Q: The target is an OsmC family peroxiredoxin from Myroides: MKSTVTAIWQGNFKEGNGFLKGENSTLEGVEYKPVFAKASGQPITNPEELLGSAHATCFNMTLSYILSQAGISAESLQTEVVIGINNNVILSSTLNLVAKIPGIADNEFQDYVIKAKQMCAVGNALKVEIEVNAQLL

The starting nanobody is: EVQLQESGGGLVQAGGSLRLSCAASGSNFELGMMGWYRQAPGKQREVVAVIFRTGIAGYVDSVKGRFTISRDNAKNTVYLQMNSLKPEDTAVYYCNVIVLRYPPTTEWGKGTLVTVSS

Co-folded model of the target and the binder:
Amino acid sequence: MKSTVTAIWQGNFKEGNGFLKGENSTLEGVEYKPVFAKASGQPITNPEELLGSAHATCFNMTLSYILSQAGISAESLQTEVVIGINNNVILSSTLNLVAKIPGIADNEFQDYVIKAKQMCAVGNALKVEIEVNAQLL
Amino acid sequence: EVQLQESGGGLVQAGGSLRLSCAASGSNFELGMMGWYRQAPGKQREVVAVIFRTGIAGYVDSVKGRFTISRDNAKNTVYLQMNSLKPEDTAVYYCNVIVLRYPPTTEWGKGTLVTVSS
Repeated sequence: MKSTVTAIWQGNFKEGNGFLKGENSTLEGVEYKPVFAKASGQPITNPEELLGSAHATCFNMTLSYILSQAGISAESLQTEVVIGINNNVILSSTLNLVAKIPGIADNEFQDYVIKAKQMCAVGNALKVEIEVNAQLL
Repeated sequence: EVQLQESGGGLVQAGGSLRLSCAASGSNFELGMMGWYRQAPGKQREVVAVIFRTGIAGYVDSVKGRFTISRDNAKNTVYLQMNSLKPEDTAVYYCNVIVLRYPPTTEWGKGTLVTVSS
């Protein structure tokens, strides 16, 4: 199974911009720039946001899969990912999970979270510190 | 170095309202998820509500519809609007925050007492 994305860049580093083209129409035409070059509130992404999005979605789907194998359906899984960068090096990806899962004990929940961290395909592709903070509601 | 200061607690009659505030100071780092927790006498601390930096919030069932968590990222402050208070809401209320340093740390406030009389 393969997933293909094309990124296009135009112009110089400071004043230029780029666009994504993916297999999914949702990514068609998504604009990206360096963080320093975009104004607040513009619908423009950046590599760090895309990486964090991939990690958060992969983690949510992995945890949902693990829960489903145990016959459990979450009411909601909400994961915030913070990508830590220092001196142009990505050093960490921190996942903050808030979950509502009726009928599950906290110790079972934390065990599933650990398993999801271990099984997450995006997380396993990263050579950075990965930390998960999980709160059951 | 991050210090959390809760305020807004006090004595209120059942059915009344209170608004708690928690301001974070002394951080050189951005703040991530914030939350409100409470501890009644003789009980373990329990989650009340949590809020992401984006404003997405979660609540335990016992307070849903009565309490509202919100935050002001410019002021590094989290709020808890508590309406329709009940005697069972009596507790010391604590805020917390995840400080987005490397590695991230969880910091807790010192608490503010809320007493709901019948």

A: All structures and binding effects here are computed predictions, plausible guesses rather than measurements.

Q: Numbering each chain sequentially, is the binder worse with arginine in place of Leu100, in CDR3?

A: No, it is predicted to bind far better. Leucine only rests against the target's Val82, while arginine keeps that contact and adds a salt bridge to Glu80. The charge pairing apparently outweighs the loss of a backbone hydrogen bond from the binder's Arg53 and some packing by its Tyr102 and Pro104. This candidate becomes the parent sequence.

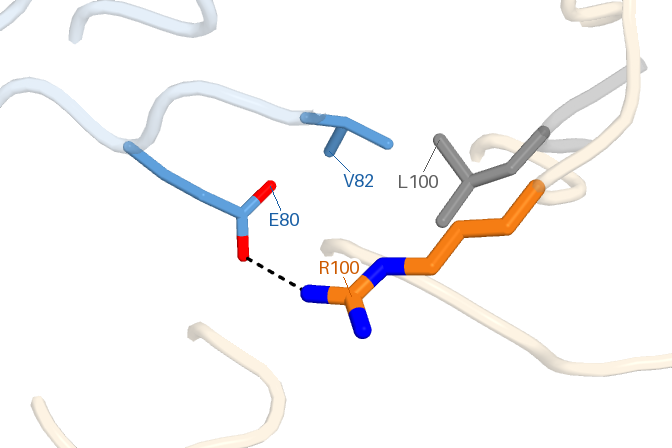
Arginine (orange) in place of Leu100 (gray), with target Glu80 and Val82 in blue. These views use one predicted model apiece and draw its polar contacts as dashes; the description keeps to bonds found in a majority of the models.

Q: How would you describe the impact of tyrosine in place of Met33, in CDR1?

A: Strongly negative, most likely. Methionine lies against the target's Asn96 and Val98, whereas the tyrosine candidate has no reliable modelled placement. A rigid ring may not fit where the flexible chain does.

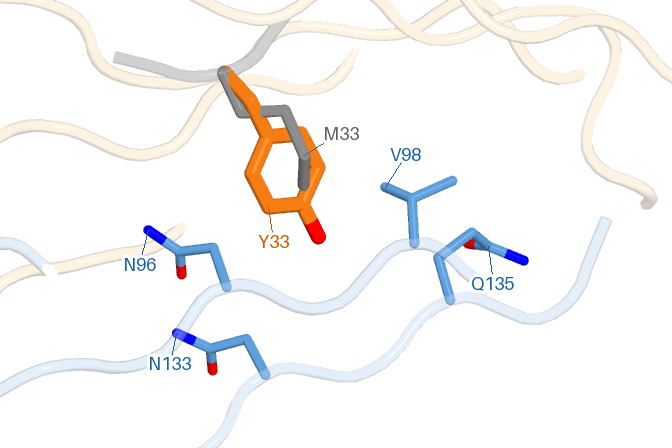
Tyrosine in place of Met33, with target Asn96, Val98, Asn133 and Gln135.

Q: Should I prioritize tyrosine in place of Ala57, in CDR2?

A: No, predicted binding falls sharply. Alanine only grazes the target's Gln78, and with tyrosine no convincing complex emerges. That faint contact does not explain so large a loss.

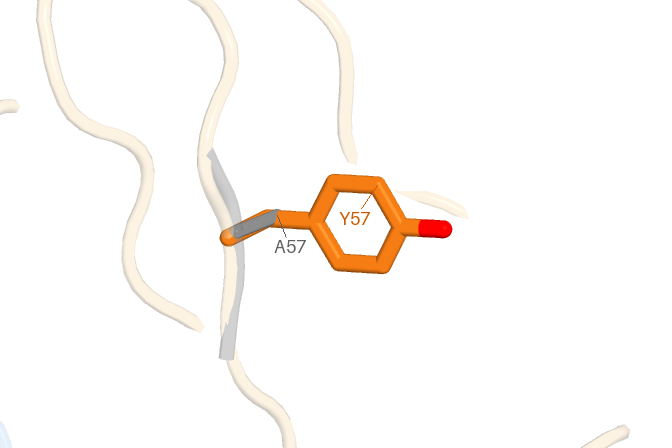
Tyrosine in place of Ala57, with no target residue near enough to draw.

Q: Do tyrosine in place of Phe52 and serine in place of Thr54, both in CDR2, give the target a stronger partner?

A: Yes, a stronger one is predicted. Like phenylalanine, tyrosine sits against the target's Glu80, Asn96 and Val98, but it also hydrogen-bonds to the backbone of Gln78 and Asn96. Neither residue at binder position 54 makes a lasting contact, so the tyrosine hydroxyl is a plausible explanation, though the edits are not separated. Both enter the parent sequence.

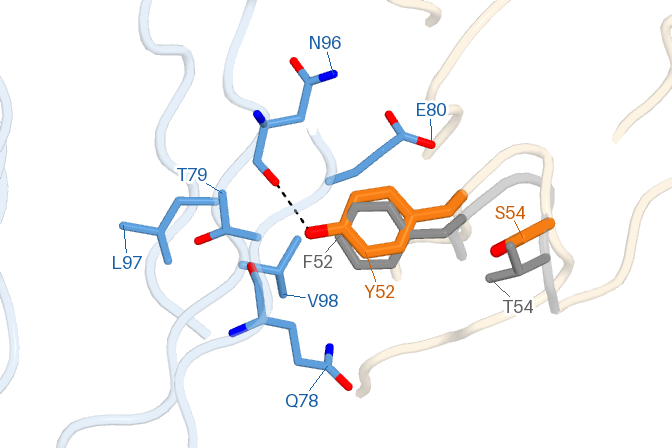
Tyrosine in place of Phe52 and serine in place of Thr54, with target Gln78, Glu80, Asn96 and Val98.

Q: Is the binder worse with phenylalanine back in place of Tyr52 and isoleucine in place of Pro104, in CDR3?

A: Yes, it is expected to bind far worse. Phenylalanine still packs but cannot hydrogen-bond to the target backbone. Isoleucine keeps proline's contact with the target's Glu131, adds a backbone hydrogen bond there and reaches Thr94. The lost bonds may matter more, but either edit could be responsible.

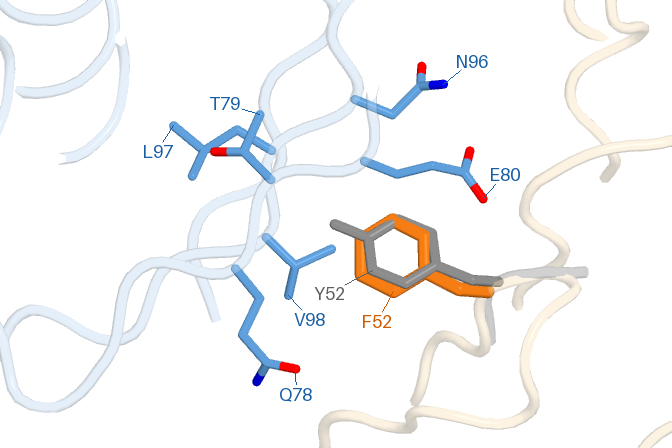
Phenylalanine in place of Tyr52, with target Gln78, Glu80, Asn96 and Val98.

Q: What is the impact of leucine in place of Tyr52 with phenylalanine in place of Ile56, also in CDR2?

A: Very negative, by prediction. Leucine loses the bonds to the target backbone and the packing against its Asn96. Phenylalanine settles against the target's Gln78 and Val98, where isoleucine only brushed Gln78, but the extra packing does not rescue the pair.

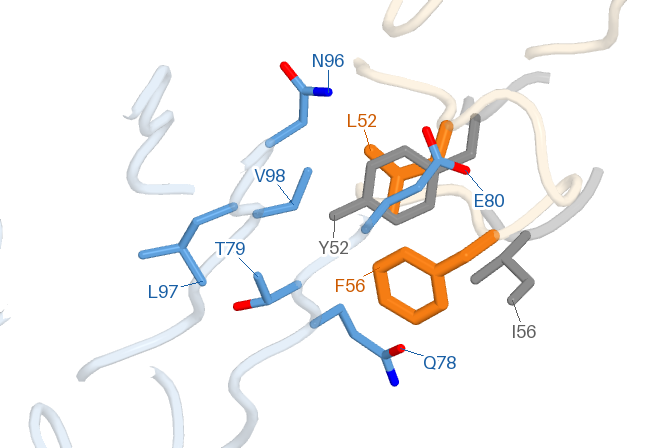
Leucine in place of Tyr52 and phenylalanine in place of Ile56, with target Gln78, Asn96 and Val98.

Q: Does lysine in place of the binder's Tyr52 deserve priority?

A: No, computed binding drops steeply, and the binder cannot be placed with confidence. Although the target's acidic Glu80 is nearby, a flexible positive chain seems unable to replace the ring and its hydroxyl.

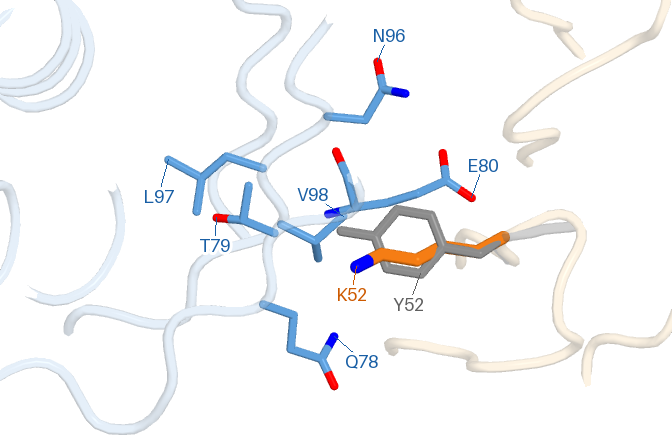
Lysine in place of Tyr52, overlaid on the earlier design's pose, with target Gln78, Glu80, Asn96 and Val98.

Q: Would methionine in place of Ile56, plus leucine in place of Tyr102 in CDR3, make the binder a stronger partner?

A: No, a weaker one is predicted. Methionine makes fuller contact with the target's Gln78. Leucine touches the target's Leu91, giving up tyrosine's packing against Ser92 and Glu129 and its hydrogen bond to Glu129. That trade may be the cost, though neither edit is isolated.

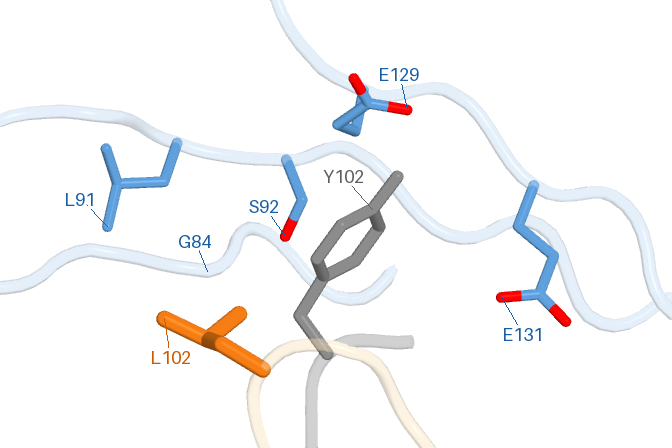
Leucine in place of Tyr102, with target Leu91, Ser92, Glu129 and Glu131.

Q: Is the binder worse than the parent sequence with leucine in place of its Ala57?

A: Yes, far worse in the prediction. Alanine's light touch on the target's Gln78 gives way to an uncertain complex. Since tyrosine also fares badly, this position may need a small residue, perhaps to preserve the loop's shape.

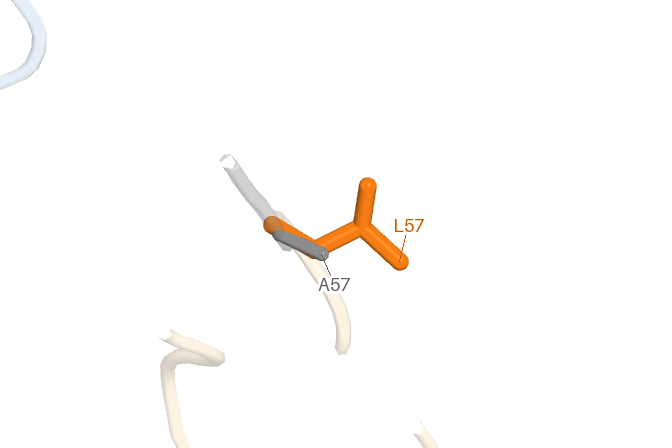
Leucine in place of Ala57, with no target residue within drawing range.

Q: How does isoleucine in place of the binder's Arg100 affect binding?

A: Very badly, the prediction suggests, with no dependable binding arrangement. Isoleucine cannot form arginine's salt bridge to the target's Glu80, which probably accounts for the loss.

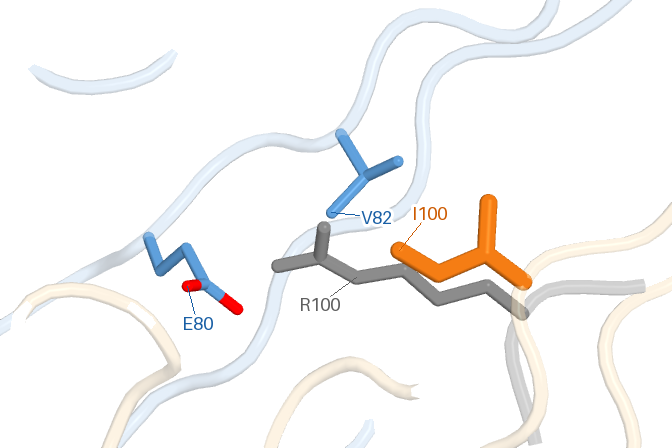
Isoleucine in place of Arg100, with target Glu80 and Val82.

Q: Should I favor alanine in place of Ile98, in CDR3?

A: No, expected binding falls a long way. Isoleucine leans on the target's Asn133, while alanine makes no stable contact, and the binder's Tyr102 also leaves the target's Ser92. The larger side chain may both fill space and brace the loop.

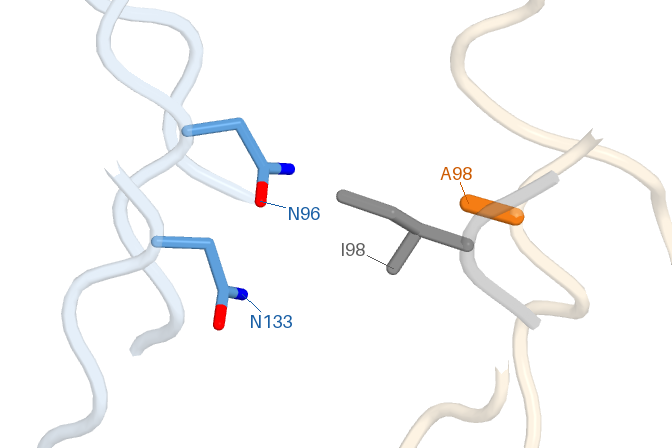
Alanine in place of Ile98, with target Asn96 and Asn133.

Q: Does the target get a stronger partner with leucines in place of the binder's Arg100 and Tyr102?

A: No, a much weaker one, as modelled. Leu100 still meets the target's Val82 but has no charge for Glu80, and the binder's Leu102 again trades the target's Ser92 and Glu129 for Leu91. Losing polar links to both glutamates probably hurts, in unknown proportions.

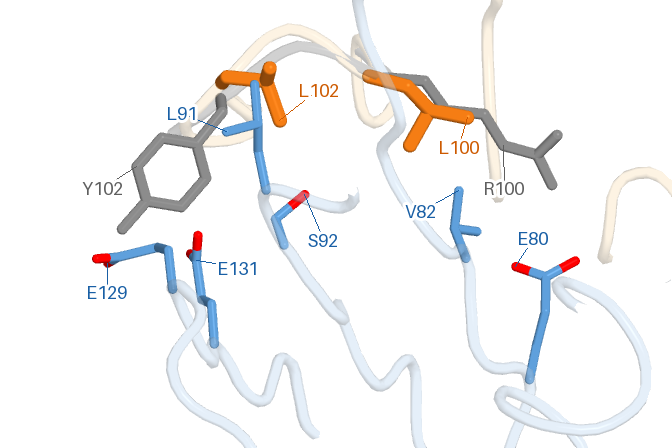
Leucines in place of Arg100 and Tyr102, with target Glu80, Val82, Leu91 and Glu129.

Q: Is the binder worse with valine in place of Tyr59, in CDR2, and tyrosine in place of Pro104?

A: Yes, it is predicted to bind worse. Valine makes a backbone hydrogen bond to the target's Lys100, which the old tyrosine only skimmed. The new Tyr104 contacts the target's Val82 and Thr94 instead of Glu131, while the binder's Arg100 loses Val82. The ring may crowd the arginine, but the contacts do not settle the cause.

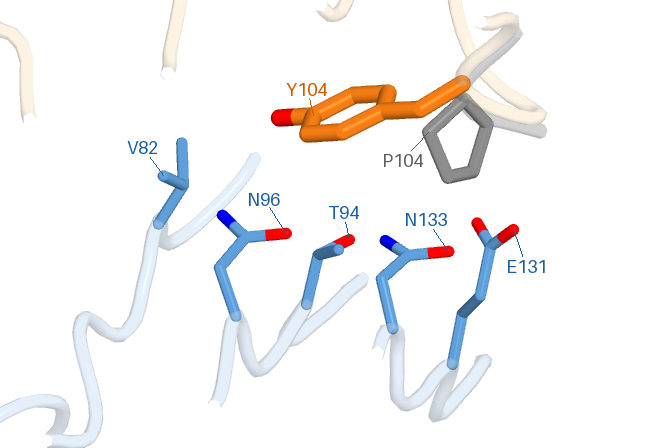
Tyrosine in place of Pro104, with target Val82, Thr94 and Glu131.

Q: What effect do isoleucine in place of Arg100 and asparagine in place of Tyr102 have on the binder?

A: A strongly negative one, most likely, with no trustworthy complex predicted. The side chains that bond to the target's Glu80 and Glu129 are both replaced. Isoleucine alone already causes a large drop, so this says little about asparagine.

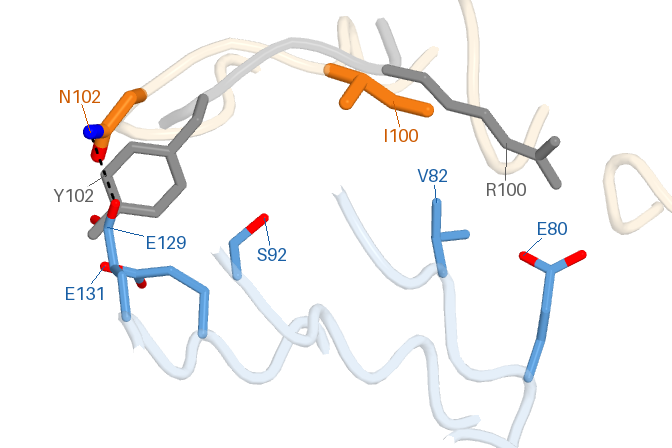
Isoleucine in place of Arg100 and asparagine in place of Tyr102, with target Glu80, Val82, Ser92 and Glu129.

Q: Is histidine in place of the binder's Tyr52 worth prioritizing?

A: No, modelled binding falls greatly, and the binder finds no clear position. Histidine is aromatic and can hydrogen-bond, but may be too short to reach the target backbone as tyrosine does.

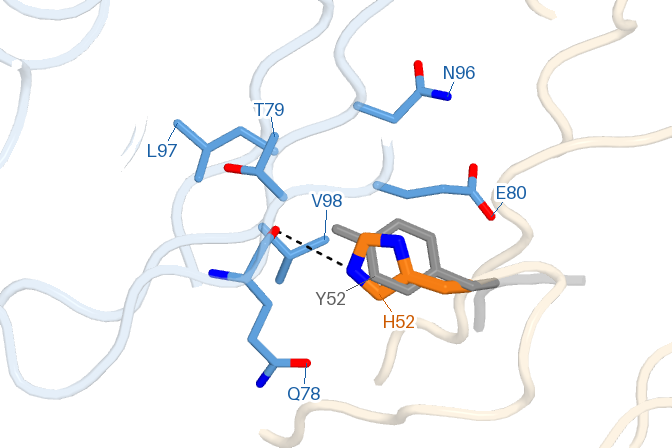
Histidine in place of Tyr52, with target Gln78, Glu80, Asn96 and Val98.

Q: Do alanine in place of Ile56 and tyrosine in place of Ile98 make the binder a stronger partner?

A: No, a far weaker one is predicted, with no settled fit. Tyrosine may be too bulky where isoleucine meets the target's Asn133, or trimming the binder's Ile56 may unsettle CDR2 despite its marginal target contact.

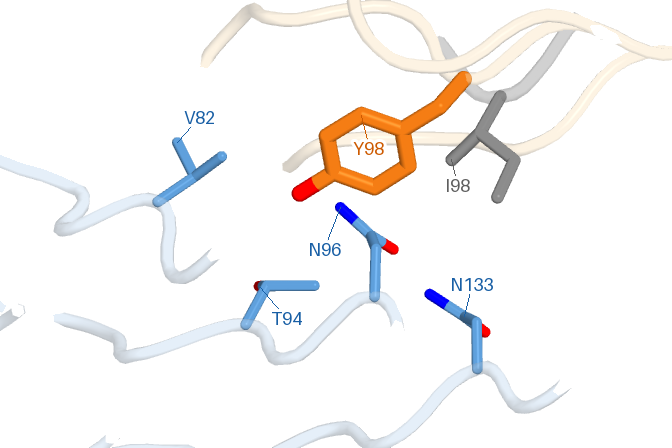
Tyrosine in place of Ile98, with target Val82, Thr94, Asn96 and Asn133.

Q: Is the binder worse with serine in place of its Pro104?

A: No, it is expected to bind better. Proline merely rests against the target's Glu131, whereas serine hydrogen-bonds to Glu131 and Asn133 and adds a backbone bond to Glu131. Its hydroxyl and backbone NH, both absent in proline, seem to suit this polar patch. The binder's Tyr52 also gains a bond to the target backbone at Val98. Serine joins the parent sequence.

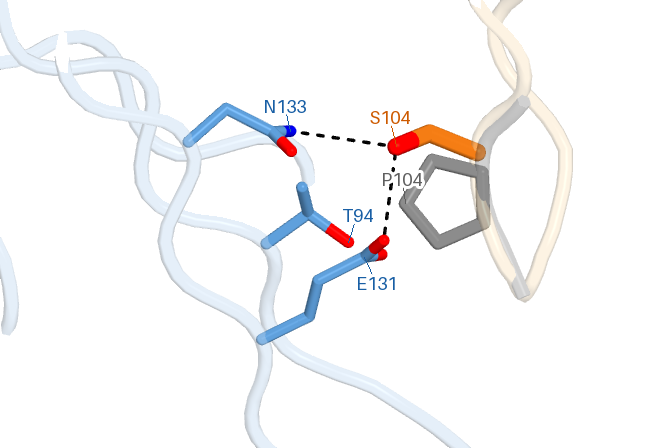
Serine in place of Pro104, with target Thr94, Glu131 and Asn133.

Q: How would you rate asparagine in place of the binder's Tyr102?

A: Negative for predicted binding. Asparagine hydrogen-bonds to the target's Ser92 but loses tyrosine's bond to Glu129 and its packing across Ser92, Glu129 and Glu131. The binder's Ser104 also loses its bond to the target's Asn133. Polarity without the ring's reach appears insufficient, so tyrosine stays.

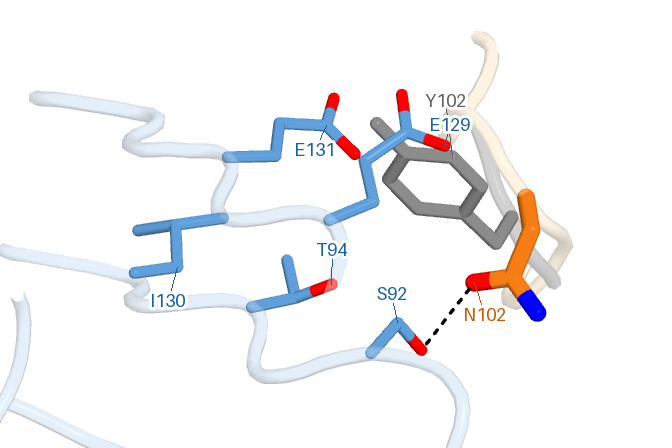
Asparagine in place of Tyr102, with target Ser92, Glu129 and Glu131.

Q: Which candidate is best overall?

A: The one combining Tyr52, Ser54, Arg100 and Ser104, predicted to bind far better than the starting nanobody: EVQLQESGGGLVQAGGSLRLSCAASGSNFELGMMGWYRQAPGKQREVVAVIYRSGIAGYVDSVKGRFTISRDNAKNTVYLQMNSLKPEDTAVYYCNVIVRRYPSTTEWGKGTLVTVSS

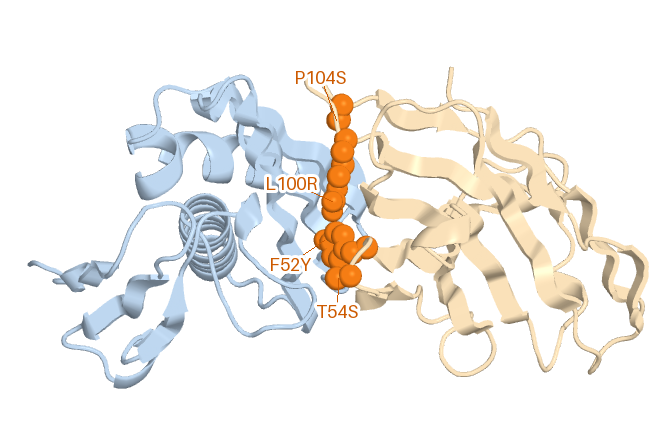
The final complex, with the target pale blue, the binder pale orange and side chains that differ from the start as orange spheres.

Q: What does this target want from a binder?

A: The predictions favor packing across its strands combined with well-placed polar groups. That means tyrosine at binder position 52, bonding to the target backbone at Gln78, Asn96 and Val98; arginine at 100, pairing with the target's Glu80; tyrosine at 102, reaching its Glu129; and serine at 104, bonding to its Glu131 and Asn133. In the unedited framework, Tyr37 bonds to the target's Gln135, and Asp61 pairs with the target's Lys100.

They also favor keeping the binder's flexible Met33, small Ala57 and medium-sized, nonpolar Ile98. They argue against bulk at 57, shrinking 98, uncharged aliphatic residues at 100, and replacing the tyrosines at 52 and 102, even when the replacement makes new contacts.